# Nanobody substitutions against a YbjN domain-containing protein

The target is a YbjN domain-containing protein from the TACK group.

Target sequence: MLSEDLVKKVKDILDGMNVRYEEGKVKDATFLISLWRTDKWDELEIDIVISPGNLVVLFSTLPVSSEGRENWLLNKNWDYNFAHFATDISGNVIVVSNIRGEDVSEELMRLSLASIIRAADDLKEAIEEESGNTIR

Starting nanobody, numbered sequentially along the chain: QVQLQESGGGLVQAGGSLRLSCAASAANLDNLTMGWYRQAPGKERAAAAAAFGDGSTFAADSVKGRFTISRDNAKNTVYLQMNSLKPEDTAVYYCAARSYSDPGYSYWGQGTQVTVSS

Predicted starting complex, target first:
């Protein structure tokens, strides 16, 4: 699939889902920024990158340090079929979902986005439980 | 590796203006989207504006029309022009450089405080 055809397909899917996004280009890739309101996040950024390598990467960089929660993050990765926790080079928690361009469909895009949102909400909930335990 | 240094924050009265600068130490920013994020007291860090390599920009609804991001590739510097500032704009502002090809490569500055008094 040509890169421009994949970009159009992804955008058509997002448009059909009534997802608002802003588009830009970086070198030979298309970068889409979408902002979501979830159960736990007033604003969750999910970025979608479409590269010439026939790959669509959906990810969210969370304002949460991975330090001190590495085992929790690794264990939680059993809970998500279409996304996983990772860390960026700055130590932020990220949630990532990868889709081959030839496999892109509305159904798979929905599953990937839902897995990212669920993982981000689970992490926020865990952080809130930690804060609620600050008695001393 | 990329190091980012913000500057230009400070105290300003409502209705005023500030210009934030973010100097990047990287030799090559071609693969990076540059952006500004902010964290208001008691809130999570949230996107304010982004500049893409093709010259297009993004601004969050809360700042659209008031904040303008620009990018000077010759100086490896990103600017955020903030006009018509409101007390609600009080936050720590972070510069970010984010890879489009590898989500593991996201770089963040230390932040600069902007305080808007009424």
């Amino acid at each position: 699939m040509l890169s421009e055809d994949l970009v159009k397909k992804v955008k058509d899917i997002l448009d059909g889902m009534n997802v608002r996004y802003e588009e830009g280009k970086v070198k030979d890739a298309t970068f889409l920024i979408s902002l979501w309101r979830t159960d736990k996040w007033d604003e969750l950024e999910i970025d979608i990158v479409i590269s010439p390598g026939n790959l669509v990467v959906l990810f969210s960089t969370l304002p949460v340090s991975s330090e001190g929660r590495e085992n929790w993050l690794l264990n939680k990765n059993w809970d998500y079929n279409f996304a996983h926790f990772a860390t960026d080079i700055s130590g932020n928690v990220i949630v990532v979902s990868n889709i081959r361009g030839e496999d892109v469909s509305e159904e798979l895009m929905r599953l990937s986005l839902a897995s990212i949102i669920r993982a981000a909400d689970d992490l926020k909930e865990a952080i809130e439980e930690e804060s609620g335990n600050t008695i001393r | 590796q990329v190091q980012l240094q913000e500057s230009g924050g400070g105290l300003v009265q409502a209705g005023g203006s500030l210009r934030l600068s973010c100097a990047a130490s990287a030799a090559n920013l071609d693969n990076l989207t540059m952006g500004w994020y902010r964290q208001a007291p008691g809130k999570e860090r949230a996107a304010a504006a982004a500049a893409f390599g093709d010259g297009s920009t993004f601004a969050a609804d809360s700042v659209k029309g008031r904040f303008t991001i620009s990018r000077d590739n010759a100086k490896n510097t990103v600017y955020l022009q903030m006009n018509s500032l409101k007390p609600e704009d009080t936050a720590v502002y972070y510069c970010a450089a984010r890879s489009y090809s590898d989500p593991g490569y996201s770089y963040w500055g230390q932040g600069t405080q902007v305080t808007v008094s009424s």

Every structure and outcome described here is computed rather than measured.

## Trial 1

Q: What does F52L/S101R do to the starting nanobody?

A: Predicted affinity falls. In CDR2, F52 lies against target G24, F31 and I33, whereas leucine keeps only G24. R101 in CDR3 merely grazes target S51. Lost hydrophobic contact is a plausible cause, though the substitutions are not separated. The starting design remains the incumbent.

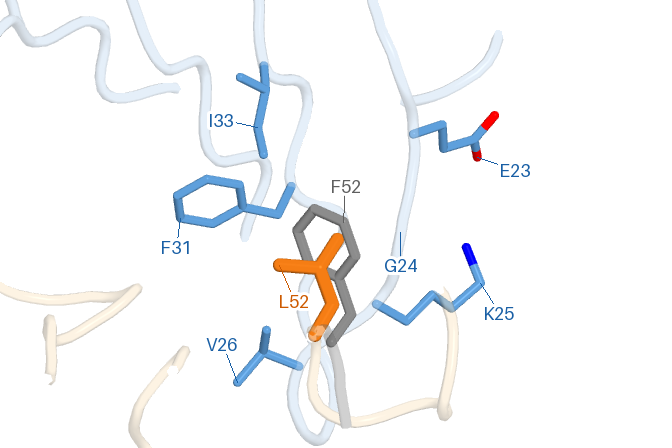
F52L is shown near target G24, F31 and I33, with the old side chain gray, the new one orange and target residues blue. Dashes in these pictures mark polar contacts in a single prediction; the description keeps to bonds found in a majority of the models.

## Trial 2

Q: What happens with R98N, in CDR3?

A: Predicted binding is greatly reduced. R98 forms salt bridges with target E45 and D47 and a hydrogen bond with target T61. Asparagine makes no lasting contact. Short and neutral, it probably leaves the acidic pair without a countercharge while offering nothing in exchange.

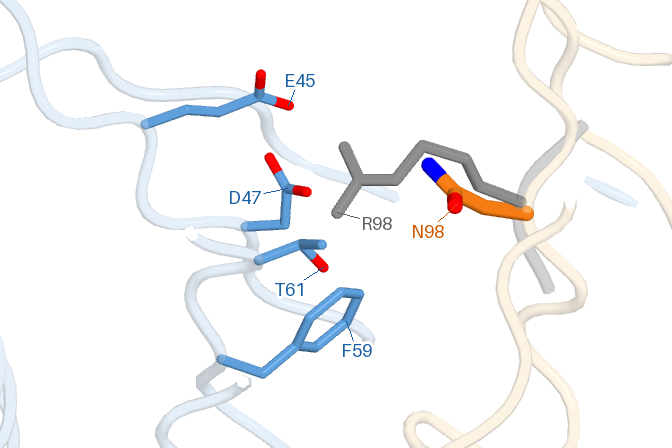
R98N is shown with target E45, D47, F59 and T61.

## Trial 3

Q: How does S106R, further along CDR3, fare?

A: It is computed to be strongly unfavorable. Serine touches target D88 and makes a backbone hydrogen bond to target S90. Arginine instead pairs with target E45 and D47, while binder P103 loses target V57 and F59. The new salt bridges seem to come at the cost of the loop's fit.

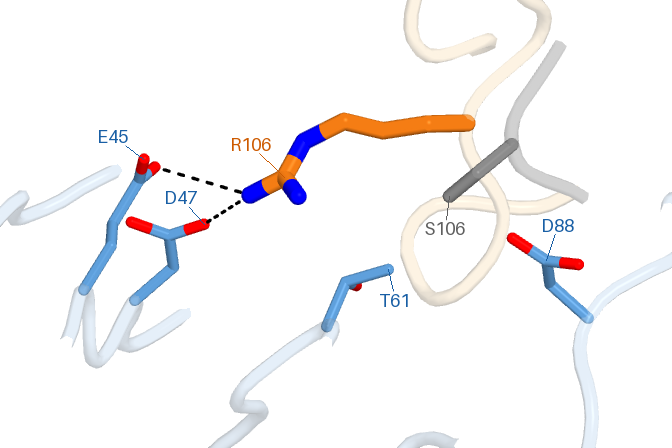
S106R is shown with target E45, D47, T61 and D88.

## Trial 4

Q: What is the effect of N31R/G104D?

A: Predicted affinity is much lower. Either CDR1 residue only brushes target V26 and K27. In CDR3, D104 keeps glycine's backbone hydrogen bond with target I89 but also meets target D88, and binder P103 loses target V96. The adjacent acids may repel, although N31R could also contribute.

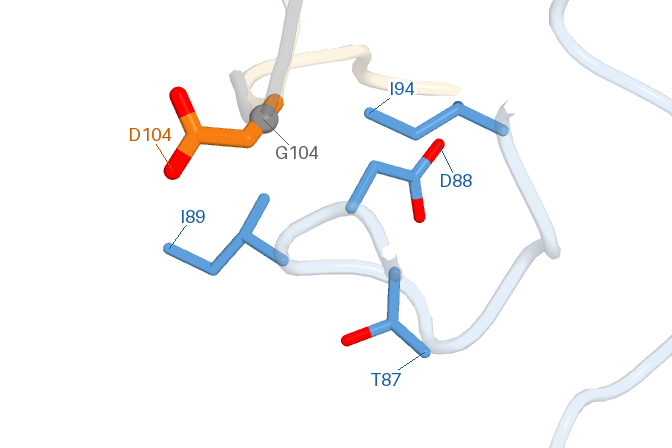
G104D is shown with target T87, D88, I89 and I94.

## Trial 5

Q: What does D30S/F52M do?

A: Predicted affinity falls steeply. In CDR1, serine gives up aspartate's faint contact with target V26 and K27. M52 retains target F31 and I33 and trades G24 for V26. A flexible chain may fit less well than a flat ring, but either substitution could be responsible.

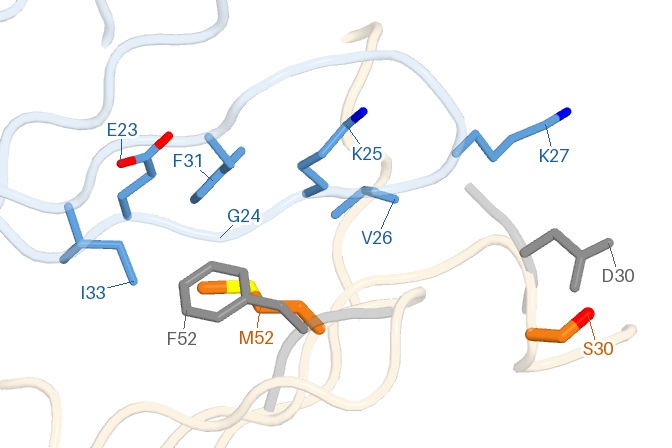
F52M and D30S are shown with target G24, V26, K27, F31 and I33.

## Trial 6

Q: What about T33R, in CDR1?

A: Predicted affinity rises. Threonine hardly reaches target V26 and F31. Arginine lies along target F31 and I33 and forms salt bridges with target E45 and D47. It likely suits this site because its long stem covers hydrophobic surface while its charged tip meets the acids. The T33R design becomes the incumbent.

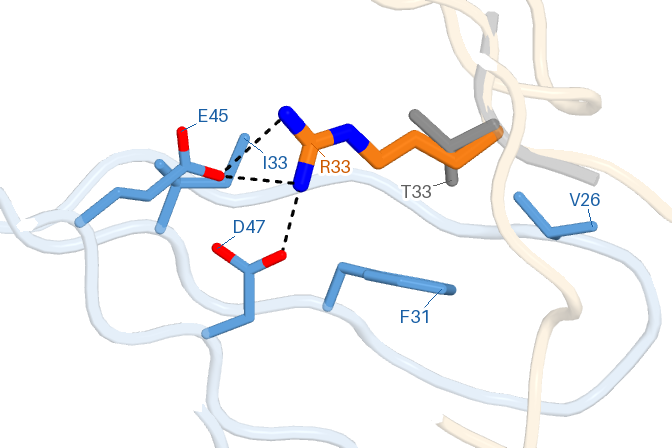
T33R is shown with target F31, I33, E45 and D47.

## Trial 7

Q: How does F52Q compare with the incumbent?

A: Predicted binding is sharply reduced. F52 now covers target G24, V26, F31 and I33, and glutamine keeps only F31. Binder G53 also loses its backbone hydrogen bond with target K25. This lone substitution suggests that the ring both covers the hydrophobic patch and steadies CDR2.

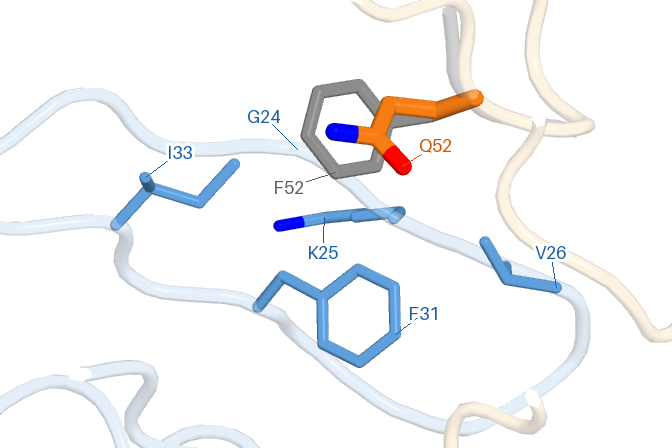
F52Q is shown with target G24, V26, F31 and I33.

## Trial 8

Q: What follows from D54S, in CDR2?

A: Predicted affinity is far lower. Yet serine, like aspartate, rests against target K25 and makes the same hydrogen bonds to its backbone, so the contacts do not explain the result. Losing a negative charge near the lysine is one possibility.

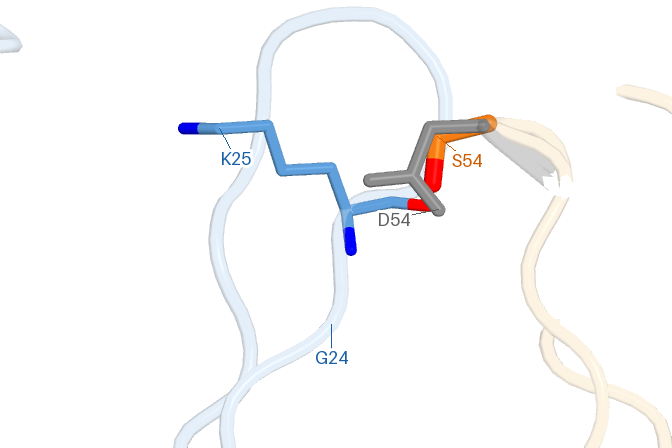
D54S is shown with target G24 and K25.

## Trial 9

Q: What does S106K do?

A: Predicted affinity falls. Lysine leans on target I89 in place of serine's contacts with target D88 and S90, and binder G104 loses its backbone hydrogen bond with I89. As with arginine, a long basic side chain appears to unsettle this part of CDR3.

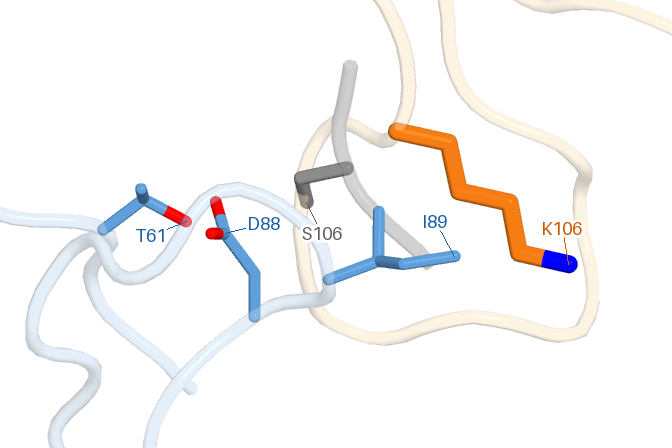
S106K is shown with target T61, D88 and I89.

## Trial 10

Q: What is the outcome of L32M/Y100F?

A: Predicted binding is essentially unchanged, so the incumbent stays. Both residues at CDR1 position 32 just skim target V26. In CDR3, F100 keeps the tyrosine's contacts with target V26, K27, A29 and F31, suggesting that the ring matters more than the hydroxyl.

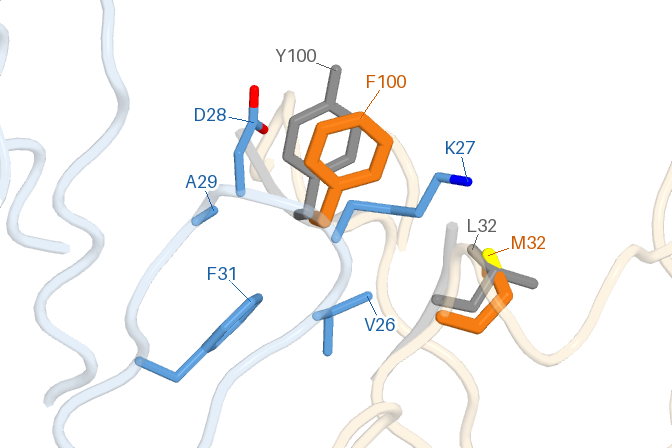
Y100F and L32M are shown with target V26, K27, A29 and F31.

## Trial 11

Q: What happens with G53Y, in CDR2?

A: It is computed to be highly unfavorable. Glycine makes a backbone hydrogen bond with target K25, whereas tyrosine finds no stable partner. Binder D54 loses its own backbone pairing with K25 too. Glycine probably allows a shape that a bulky residue cannot adopt beside this target strand.

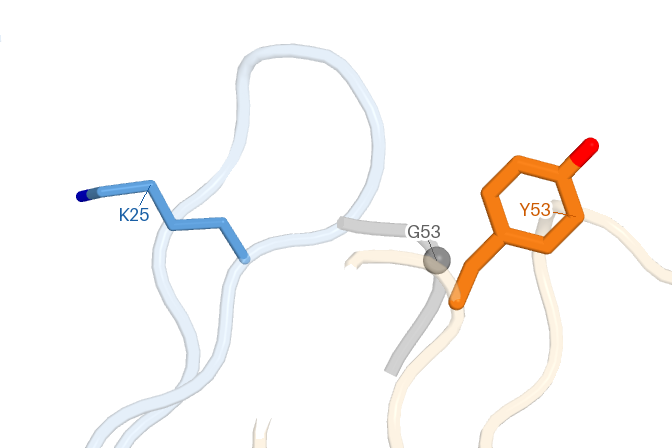
G53Y is shown with target K25.

## Trial 12

Q: How does L29I/L32Y, in CDR1, fare?

A: Predicted binding is improved. Neither residue at position 29 engages the target, and Y32, like leucine, only grazes target V26. An unfavorable approach between binder E44 and target D42 disappears, but the direct contacts explain little, and neither substitution can take sole credit. Both join T33R in the new incumbent.

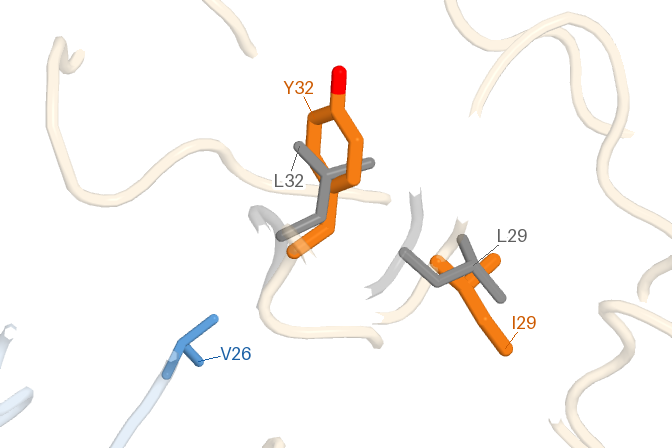
L32Y and L29I are shown with target V26.

## Trial 13

Q: What does D30N do?

A: Predicted affinity is lower. Aspartate and asparagine both sit at the fringe of target V26 and K27, with no change in contacts to account for this. The acid may provide a longer-range attraction to the lysine, which would also fit the earlier trial containing D30S.

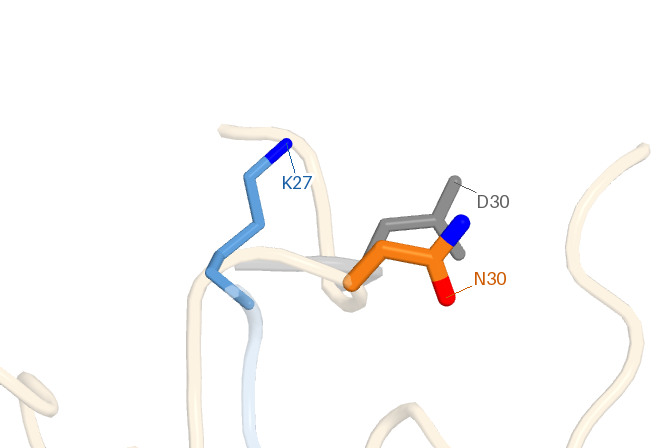
D30N is shown with target K27.

## Trial 14

Q: What is the effect of Y32K/F52Y?

A: Predicted affinity falls a long way. Position 32 stays marginal to target V26. Y52 keeps target G24, V26 and F31 but loses I33, and binder D54 loses a hydrogen bond to target K25. The hydroxyl may suit the hydrophobic patch poorly, or the lysine may be at fault.

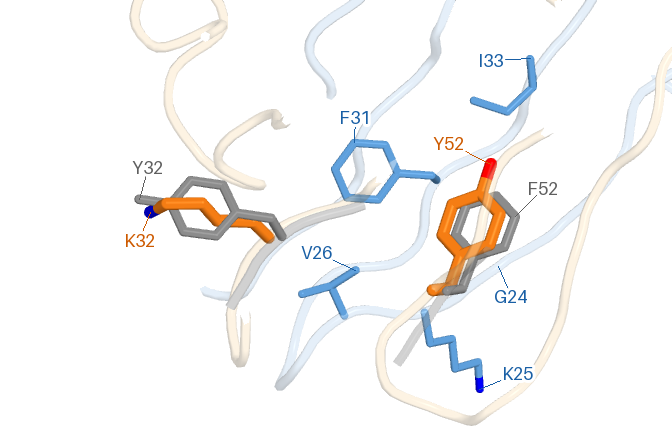
F52Y and Y32K are shown with target G24, V26, F31 and I33.

## Trial 15

Q: What happens with R98F?

A: Predicted affinity is higher. The binder gives up R98's salt bridge with target D47 and hydrogen bond with target T61. In return, F98 rests against target F59, and framework W108 reaches T61. With binder R33 now serving the acidic pair, a second arginine is probably dispensable, and a ring offers packing that asparagine could not. R98F is carried into the incumbent.

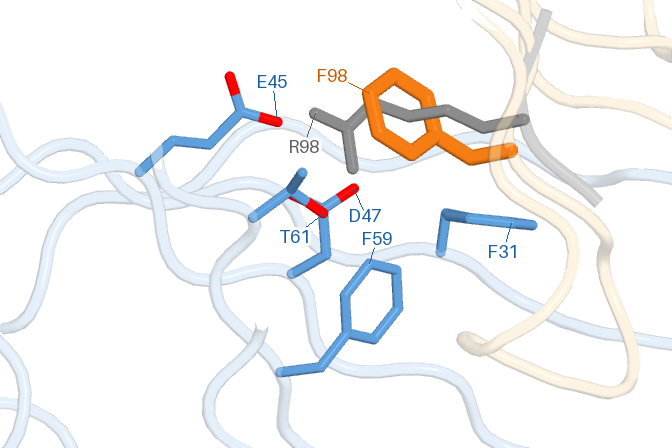
R98F is shown with target E45, D47, F59 and T61.

## Trial 16

Q: What about Y32M?

A: Predicted affinity holds about level, and the incumbent is retained. Methionine, like tyrosine, scarcely meets target V26, while binder N31 gains contact with target K27. An aromatic ring does not seem necessary at position 32 in this background.

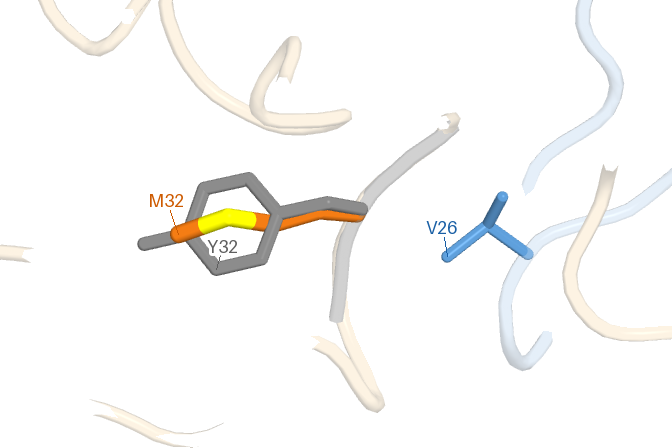
Y32M is shown with target V26.

## Trial 17

Q: What does F58Y/Y107R do?

A: The pair is computed to be roughly neutral, and the incumbent stands. In CDR2, Y58 keeps phenylalanine's contact with target E22 but loses L35. In CDR3, R107 lies against target I89 as tyrosine did. Neighboring CDR3 contacts are both gained and lost, so opposing effects may cancel.

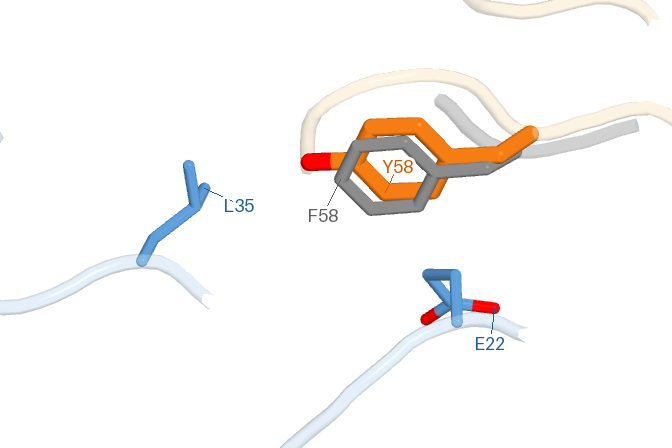
F58Y is shown with target E22 and L35.

## What this target wants from a binder

The best design carries L29I/L32Y/T33R/R98F. Its predicted affinity is far higher than that of the starting nanobody, and its interface is modelled with confidence.

Final sequence: QVQLQESGGGLVQAGGSLRLSCAASAANIDNYRMGWYRQAPGKERAAAAAAFGDGSTFAADSVKGRFTISRDNAKNTVYLQMNSLKPEDTAVYYCAAFSYSDPGYSYWGQGTQVTVSS

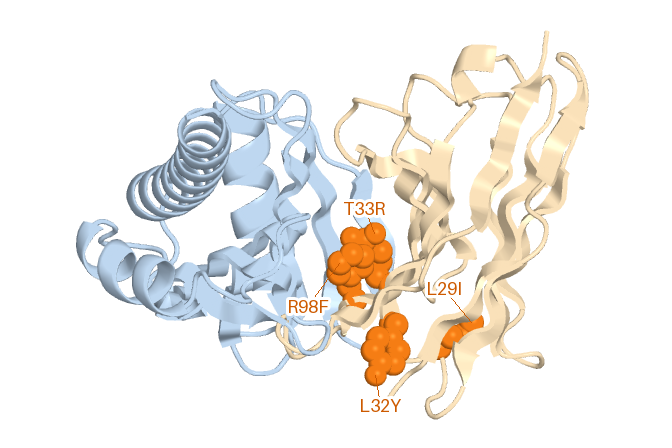
The whole final complex is shown with the target pale blue, the binder pale orange and side chains that differ from the start as orange spheres.

The predictions favor arginine at binder position 33, spanning target F31 and I33 and pairing with target E45 and D47. With that in place, they favor phenylalanine at 98, against target F59. Binder F52 covers the patch around target F31 and I33, and every trial replacing it lowers predicted affinity. Binder G53 and D54 pair with the backbone of target K25, and the predictions favor keeping both, along with D30.

In CDR3, either tyrosine or phenylalanine appears to suit position 100. P103 sits against target V57, F59 and V96, while the small G104 and S106 follow target D88 to S90. Framework Y37, E44 and D61 add polar contacts with target E45, K124 and R20, respectively, though they were never varied. Positions 32, 58 and 107 appear more tolerant.

The predictions argue against bulk at binder position 53, a long basic side chain at 106, glutamine at 52, and removing the acids at 30 and 54. They also disfavor asparagine at 98, tested only before R33 was present.